Engineer: The binder covers a mostly helical surface, nonpolar with polar and charged residues mixed in, on a leucine-binding protein domain-containing protein from Burkholderiales.

The target sequence is: MKTIAVVHESTLWGQEFAKSVEAYFKEFPEFQKSIVVGYQQGTADVTSEVQKLIAAKPDAVFHASYDAEAILFARTYKQYGFNPQGILAIGASFGSSAFRDALGADANYFFVREHWSRDLAARNPLVGQVAKMYRERYGKDMDGTPARAFTAMMVLADAVNRAKSTDPEKIREALVATDIKAADLIMPWEGVRFDKTGQNVLTRGIFVQTLDGTPKMVWPSDFAAAKFVWPRPAWR

The starting minibinder, of 71 residues, is: MISLRAIKFIVKLMSKEDYKKILKDVFGIPDEELEFAYELAEFFAEIFEDFIDEGEEFSWKDVLDRYFGKN

Predicted starting complex, target first:
């Protein structure tokens, strides 16, 4: 049995991230929630928050943070010797280039839930093609936002094509009837099929872990491009 | 399957506001990224116009194969 502390911003957005952590407990059934620590957005000092985490002695921490707070937390963790078996984030802050640039080797071994990774290209060459097209246009690597934007265009184009009409009602009916297979997507999803509320019920996230300075997709196991490291090594 | 007509409808005829609403409500794009995500739709449309004749239907792979010169 492993205990998990949850760290979040004391905002509505941060509270939504904390709820999202509960959805991921199903994929780690050995985990139990320990404490929940909120912090103020924009804080310059998280010592009291980290001392609460030290006192609770959780096996892992699930984290939602802005880039500035993510760097602050990581530095404070190292400063006070807080090194649980795993540190995981639902938001992208611990996975950003800013985080890696600021922390260097100290950025290693953080897990981040992502919408998308270029490592998906190993299983589907369509991913590689789209990522290359994006890189040629924008001079930077594709991430989860452009990946979802590409997917949104293609889902809507599929619906418009099936509707054979520009009538908004007919397009909406076609969109509701969407049934797109995983092989036709660049996302790690099992497909696109909407429920009554309009949400795709076939979504699937991934986790990356920074290994030797590079984010590598490490979960789910059938998608992994590298074996993850658990527990965290000692701070250097 | 896709067609140039469908892509032109999305970029040229659907309102920017309607498209952004879909991006937000269906695909979870945060408000601060909606403008950028819309601009990506315009970019994709531009690319596809160069490689797809009016009236053709193709898969994603077919369009990208043409873009990268595999045809």
């Amino acid at each position: 049995m492993k205990t998990i502390a949850v760290v979040h911003e004391s905002t509505l957005w941060g509270q939504e991230f904390a709820k999202s952590v509960e959805a991921y407990f199903k994929e780690f059934p050995e985990f139990q929630k320990s404490i929940v620590v909120g912090y103020q957005q924009g804080t310059a000092d998280v010592t009291s928050e980290v001392q609460k985490l030290i006192a609770a002695k959780p096996d892992a921490v699930f984290h939602a943070s802005y880039d500035a707070e993510a760097i602050l937390f990581a530095r404070t963790y190292k400063q006070y010797g807080f090194n649980p078996q795993g540190i995981l984030a639902i938001g992208a802050s611990f996975g950003s280039s800013a985080f890696r640039d600021a922390l260097g080797a100290d950025a290693n071994y953080f897990f981040v839930r992502e919408h998308w990774s270029r490592d998906l290209a190993a299983r589907n060459p369509l991913v590689g093609q789209v990522a290359k097209m994006y890189r040629e246009r924008y001079g930077k690597d594709m991430d989860g936002t452009p990946a979802r934007a590409f997917t949104a265009m293609m889902v809507l184009a599929d619906a418009v094509n099936r509707a054979k009409s520009t009538d908004p009602e007919k397009i909406r009916e076609a969109l509701v009837a969407t049934d797109i297979k995983a092989a036709d997507l660049i996302m790690p999803w099992e497909g696109v099929r909407f429920d009554k509320t309009g949400q795709n019920v076939l979504t699937r996230g991934i986790f990356v872990q920074t290994l030797d300075g590079t984010p590598k997709m490490v979960w789910p196991s059938d998608f992994a491009a590298a074996k993850f490291v658990w527990p965290r090594p000692a701070w250097r | 399957m896709i067609s140039l007509r469908a892509i032109k409808f999305i970029v040229k005829l659907m309102s920017k506001e309607d498209y952004k609403k879909i991006l937000k409500d269906v695909f979870g794009i945060p408000d601060e990224e909606l403008e950028f995500a819309y601009e990506l739709a315009e970019f994709f449309a531009e690319i596809f116009e160069d490689f797809i004749d009016e009236g053709e239907e193709f898969s994603w792979k077919d369009v990208l194969d043409r873009y990268f010169g595999k045809n």

How are substitutions judged?

Analyst: Structures and outcomes alike come from a model's assessment of the interface, with nothing measured in a lab. Each variant is compared with the template, the best design so far.

Engineer: What happens with L40→T in binder helix 3, plus W60→L and L64→V in helix 4?

Analyst: The variant far outperforms the start in silico and becomes the template. T40 keeps the target's P146 and A149 but leaves Y134 and Y138. L60 holds the tryptophan's partners, L126, F150 and M154, and adds V130, while V64 retreats to L126 and Q129. Smaller side chains may let the helices seat better, though no single substitution can take the credit.

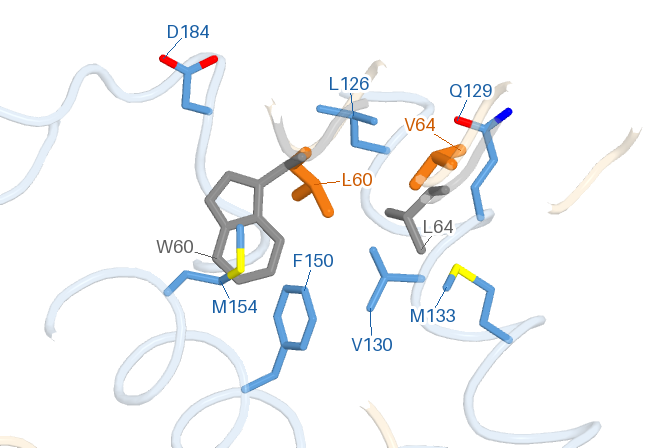
W60→L and L64→V, with old side chains gray and new ones orange, near target L126, Q129, F150 and M154 in blue. The close-ups each come from a single predicted structure, whose polar contacts are dashed; the text counts only contacts that most of the models share.

Engineer: And V64→T with F68→Y, both in helix 4?

Analyst: They are predicted to impair binding, so the template stays. Both new residues hydrogen-bond to target Q129, and Y68 trades packing against M133 for a bond to its backbone. The new bonds may not repay the cost of stripping water from two hydroxyls.

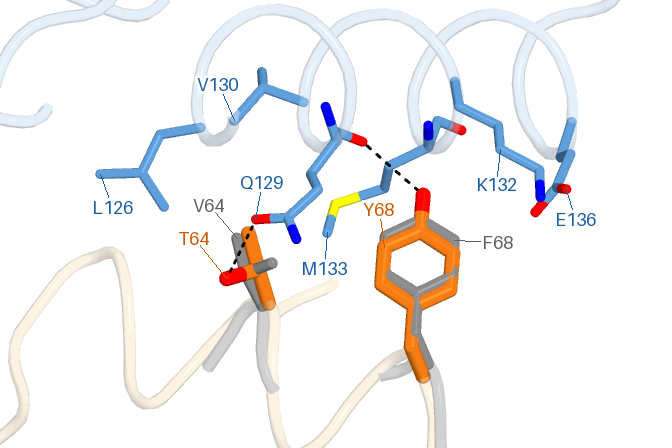
V64→T and F68→Y near target Q129, K132 and M133.

Engineer: What about I10→L in helix 1?

Analyst: It is computed to be favorable and is carried forward. Either side chain touches target L156, A157 and V160, so the contacts don't explain the gain. Leucine's different branching may fit this nonpolar patch better.

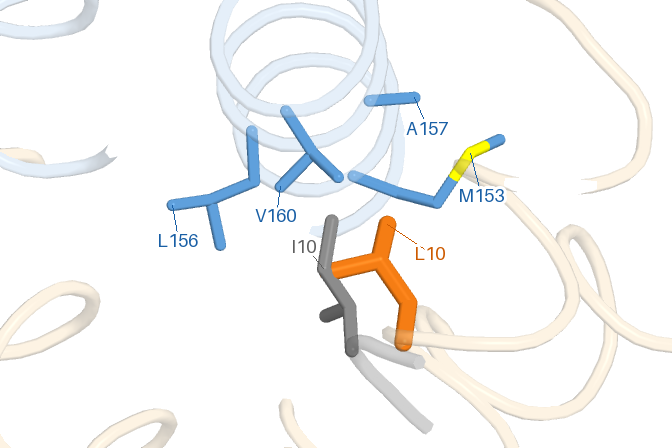
I10→L beside target M153, L156, A157 and V160.

Engineer: How does S3→L, in the N-terminal loop, fare?

Analyst: It underperforms in silico and is dropped. Serine hydrogen-bonds to target N161, whereas leucine finds no stable partner. Binder M1 also loses N161, and I2 comes off M154 and A157, suggesting that the serine pins down this end of the chain.

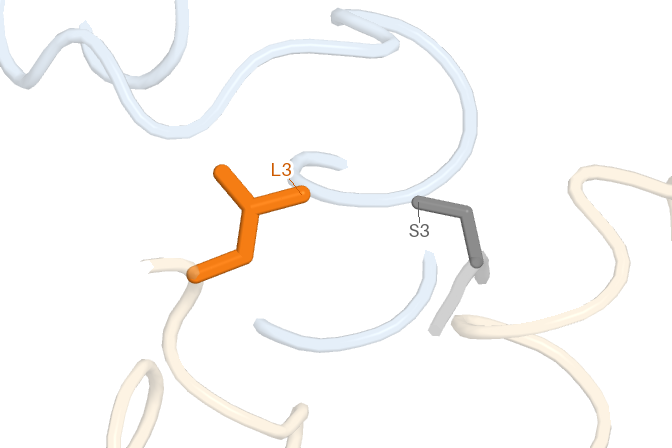
S3→L, with the old binder laid onto the new pose.

Engineer: What do L60→Y and Y67→F do in helix 4?

Analyst: By the model, this variant is far less likely to bind. In the template, L60 sits against target L126, F150 and M154, while Y67 touches M133 and hydrogen-bonds to E136. The variant cannot be placed reliably, so crowding at 60 and the missing hydroxyl at 67 are only possible causes.

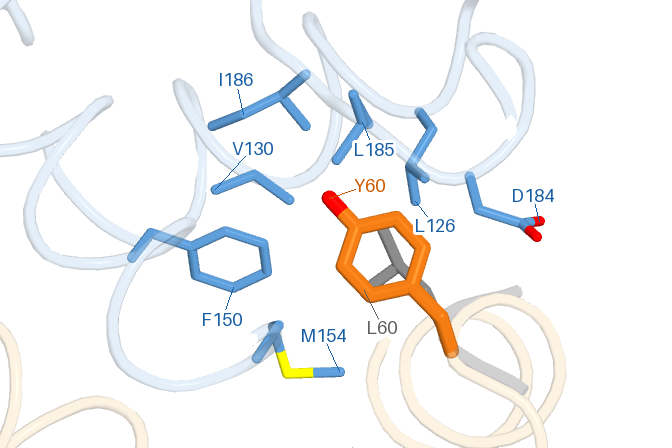
L60→Y near target L126, F150 and M154.

Engineer: And F43→V in helix 3?

Analyst: It is about level by the score, and the template keeps F43. Valine still meets target R137 and Y138, and binder E46 gains a salt bridge to R137. The ring appears dispensable here.

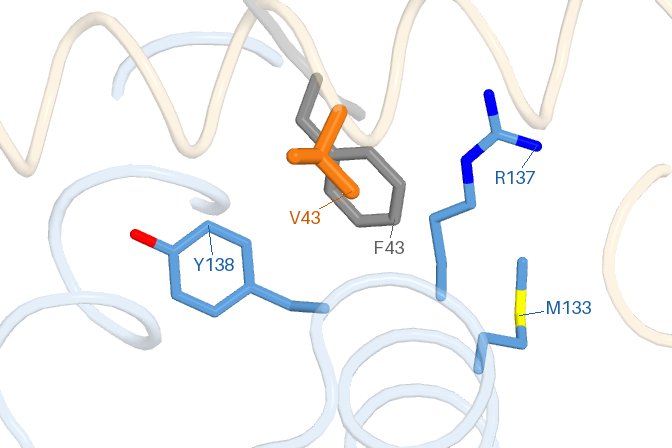
F43→V beside target M133, R137 and Y138.

Engineer: What comes of V64→F?

Analyst: It is computed to be strongly unfavorable. The ring keeps target L126 and Q129 and extends to V130, M133 and F150, yet binder F44 loses target M142, and binder R5 approaches the like-charged K164. Bulk here may disturb the seating elsewhere, outweighing the added contact.

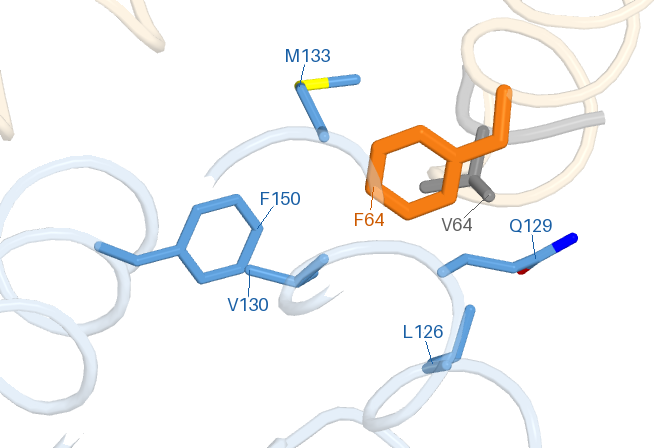
V64→F among target L126, Q129, V130, M133 and F150.

Engineer: How about L23→A in helix 2 with F36→L in helix 3?

Analyst: The pair is inferior by the score. Position 23 loses its light touch on target A152. F36 lies against Y138, T145 and P146, whereas L36 only grazes Y134, T145 and P146. Thinner packing at either site could be responsible.

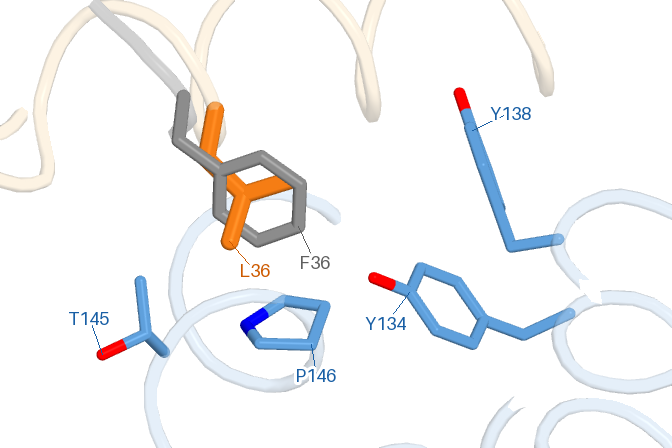
F36→L near target Y134, Y138, T145 and P146.

Engineer: Suppose S3→T, A45→L and L60→F come together?

Analyst: They are predicted to impair binding greatly. T3 merely brushes target N161, without serine's hydrogen bond, and position 45 in helix 3 has no lasting contact before or after. F60 adds V130 and I186, while binder F44 loses Y134 and M142. The lost bond and the bulk at 60 are both plausible causes.

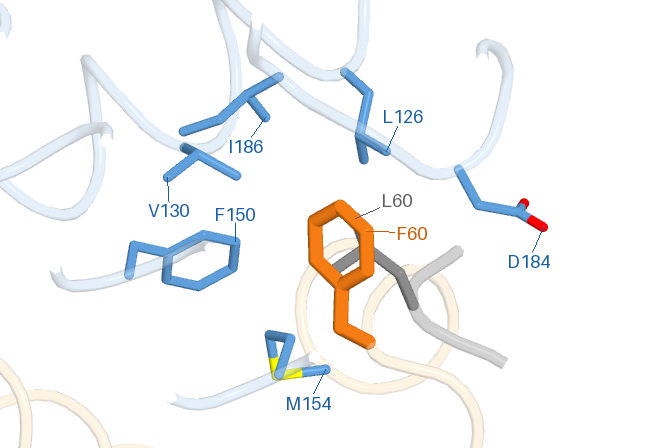
L60→F among target L126, V130, F150, M154 and I186.

Engineer: And R5→K in helix 1 with F48→I in helix 3?

Analyst: That variant underperforms by a wide margin in silico. Neither residue at 5 engages the target steadily. I48 keeps target M153 but exchanges F150 for A157, and binder M1 and I2 lose their holds. I suspect the missing ring, although its effect isn't isolated.

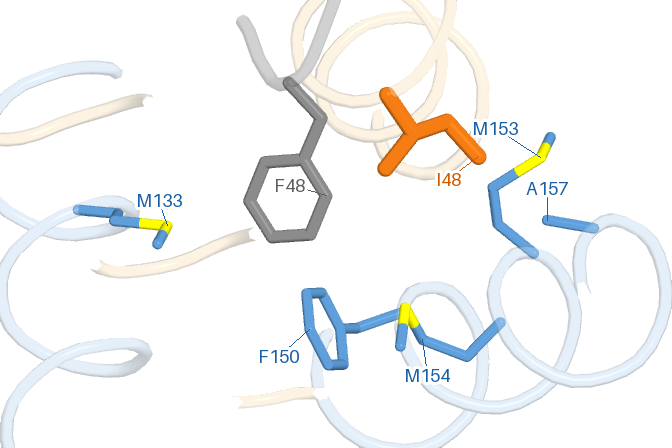
F48→I near target F150, M153 and A157.

Engineer: What about L10→F with F44→M, in those same helices?

Analyst: The result is far inferior by the score. F44 spans target V130, M133, Y134, M142, F150 and M153, of which methionine retains only F150 and M153. F10 keeps L156 but leaves A157 and V160 for I171. A flexible chain may replace the broad ring poorly at 44, and a ring may be too large at 10.

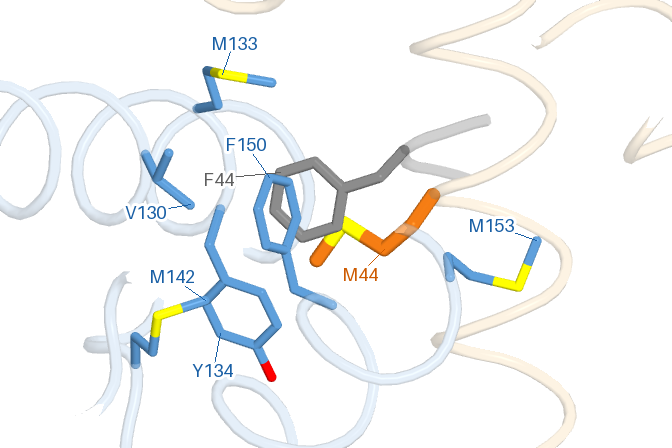
F44→M among target M133, Y134, M142, F150 and M153.

Engineer: How do F9→Y in helix 1 and F36→E fare?

Analyst: They are predicted to improve binding, and both enter the template. Y9 keeps the phenylalanine's contacts with target V160, T166 and I171. E36 gives up packing on Y138, T145 and P146 for a salt bridge to K140, in a target loop. Charge pairing may suit that spot, but the tyrosine could also contribute.

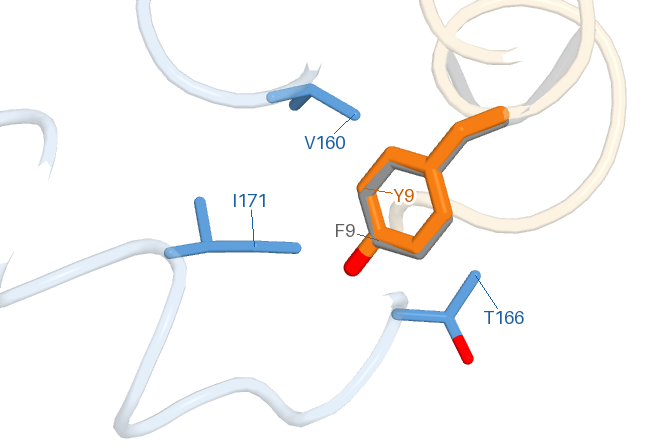
F9→Y beside target V160, T166 and I171.

Engineer: What follows from F44→L, Y67→M and F68→N?

Analyst: The model finds binding much less likely, and the binder shifts. L44 reaches only target F150 and M153. M67 keeps M133 but loses the E136 bond, and N68 bonds to Q129 in place of the ring's packing on Q129, K132 and M133. Removing these aromatics probably uncovers too much nonpolar surface.

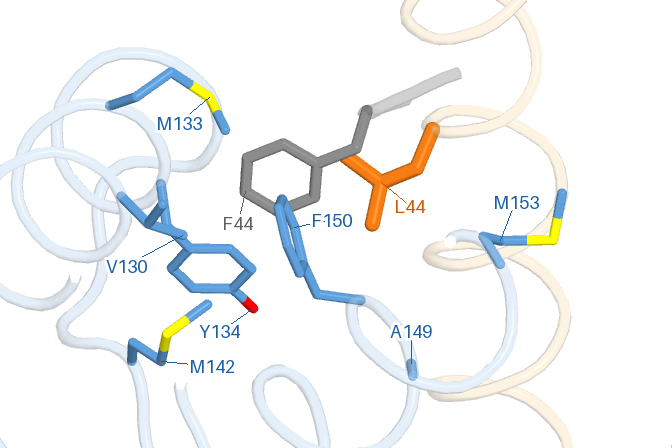
F44→L among target M133, Y134, F150 and M153.

Engineer: And R5→S and L10→Y, with F27→L in helix 2?

Analyst: Together they are computed to be highly unfavorable, again with a displaced binder. Position 5 stays unengaged, while Y10 abandons target M153, L156 and A157 for P168 and I171. L27 retains A152 but loses T151, V155, W189 and a backbone bond to R148. Too much bulk at 10 or too little at 27 could explain it.

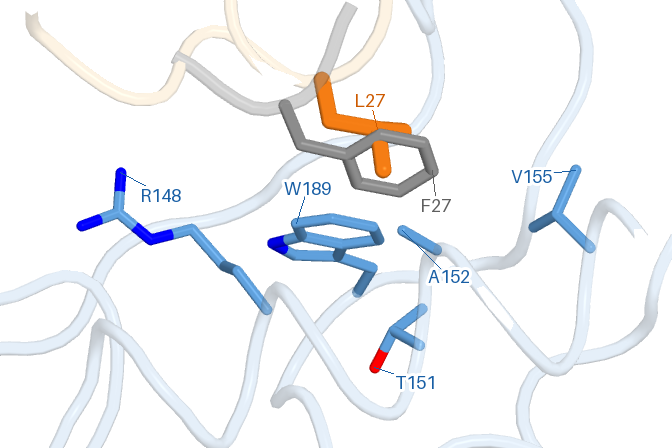
F27→L near target R148, T151, A152, V155 and W189.

Engineer: What of V11→L in helix 1, with F48→I and F68→E?

Analyst: This variant heavily underperforms the template in silico. L11 gains target M153, but I48 loses M133, F150 and M154 while picking up A157. E68 replaces the ring's packing with a hydrogen bond to Q129. Both variants carrying I48 fall sharply, which hints that position 48 needs its ring.

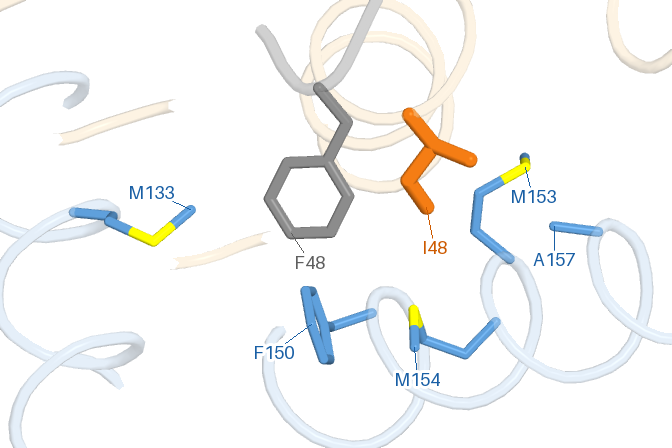
F48→I near target M133, F150, M153 and M154.

Engineer: How about E33→T in helix 3 with L60→Y?

Analyst: Binding is predicted to be severely impaired. The template's E33 hydrogen-bonds to target T145, and L60 rests on L126, F150 and M154, but the variant's placement is too uncertain to read contacts from. That happens in both Y60 variants, suggesting that a large, polar-tipped ring suits this patch poorly.

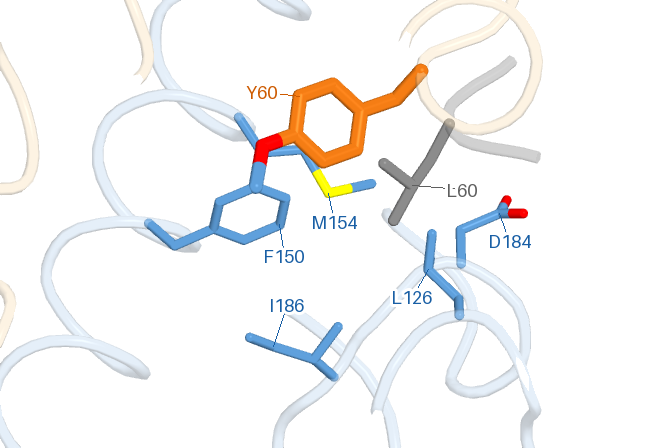
L60→Y near target L126, F150, M154 and I186.

Engineer: Which design is best overall?

Analyst: The one carrying F9→Y, I10→L, F36→E, L40→T, W60→L and L64→V. It is far superior to the start by the score, and its interface is predicted with confidence.

Its sequence is: MISLRAIKYLVKLMSKEDYKKILKDVFGIPDEELEEAYETAEFFAEIFEDFIDEGEEFSLKDVVDRYFGKN

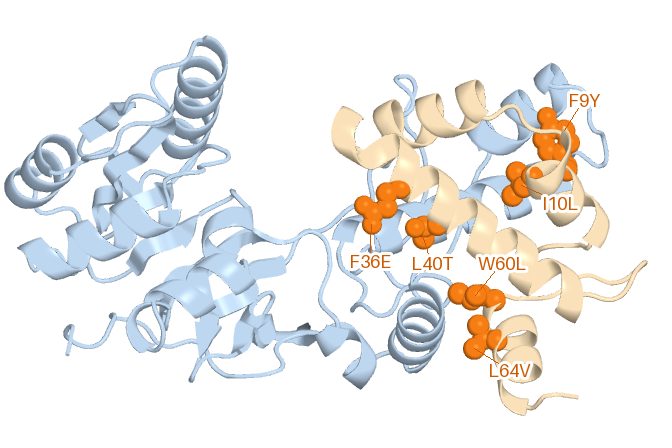
The final complex, with the target pale blue, the binder pale orange and side chains that differ from the start as orange spheres.

Engineer: So what does this target want from a binder?

Analyst: The predictions favor aromatic rings over its nonpolar face: binder F44 and F48 around target M133 and F150, F27 against V155 and W189, and Y67 and F68 along M133. That evidence comes from combined substitutions, so each ring's share is uncertain. Beside them, the model prefers moderate aliphatic side chains, with leucine at 10 on target L156 and A157, and leucine at 60 and valine at 64 on L126.

Polar partners complete the preferred interface, with binder S3 bonding to target N161, E33 to T145 and E36 to K140. Tyrosine at 9 and threonine at 40 belong to favorable combinations, and position 43 tolerates valine. The predictions argue against rings at 10, 60 or 64, against replacing S3, and against trading the central aromatic packing for smaller side chains or extra hydrogen bonds.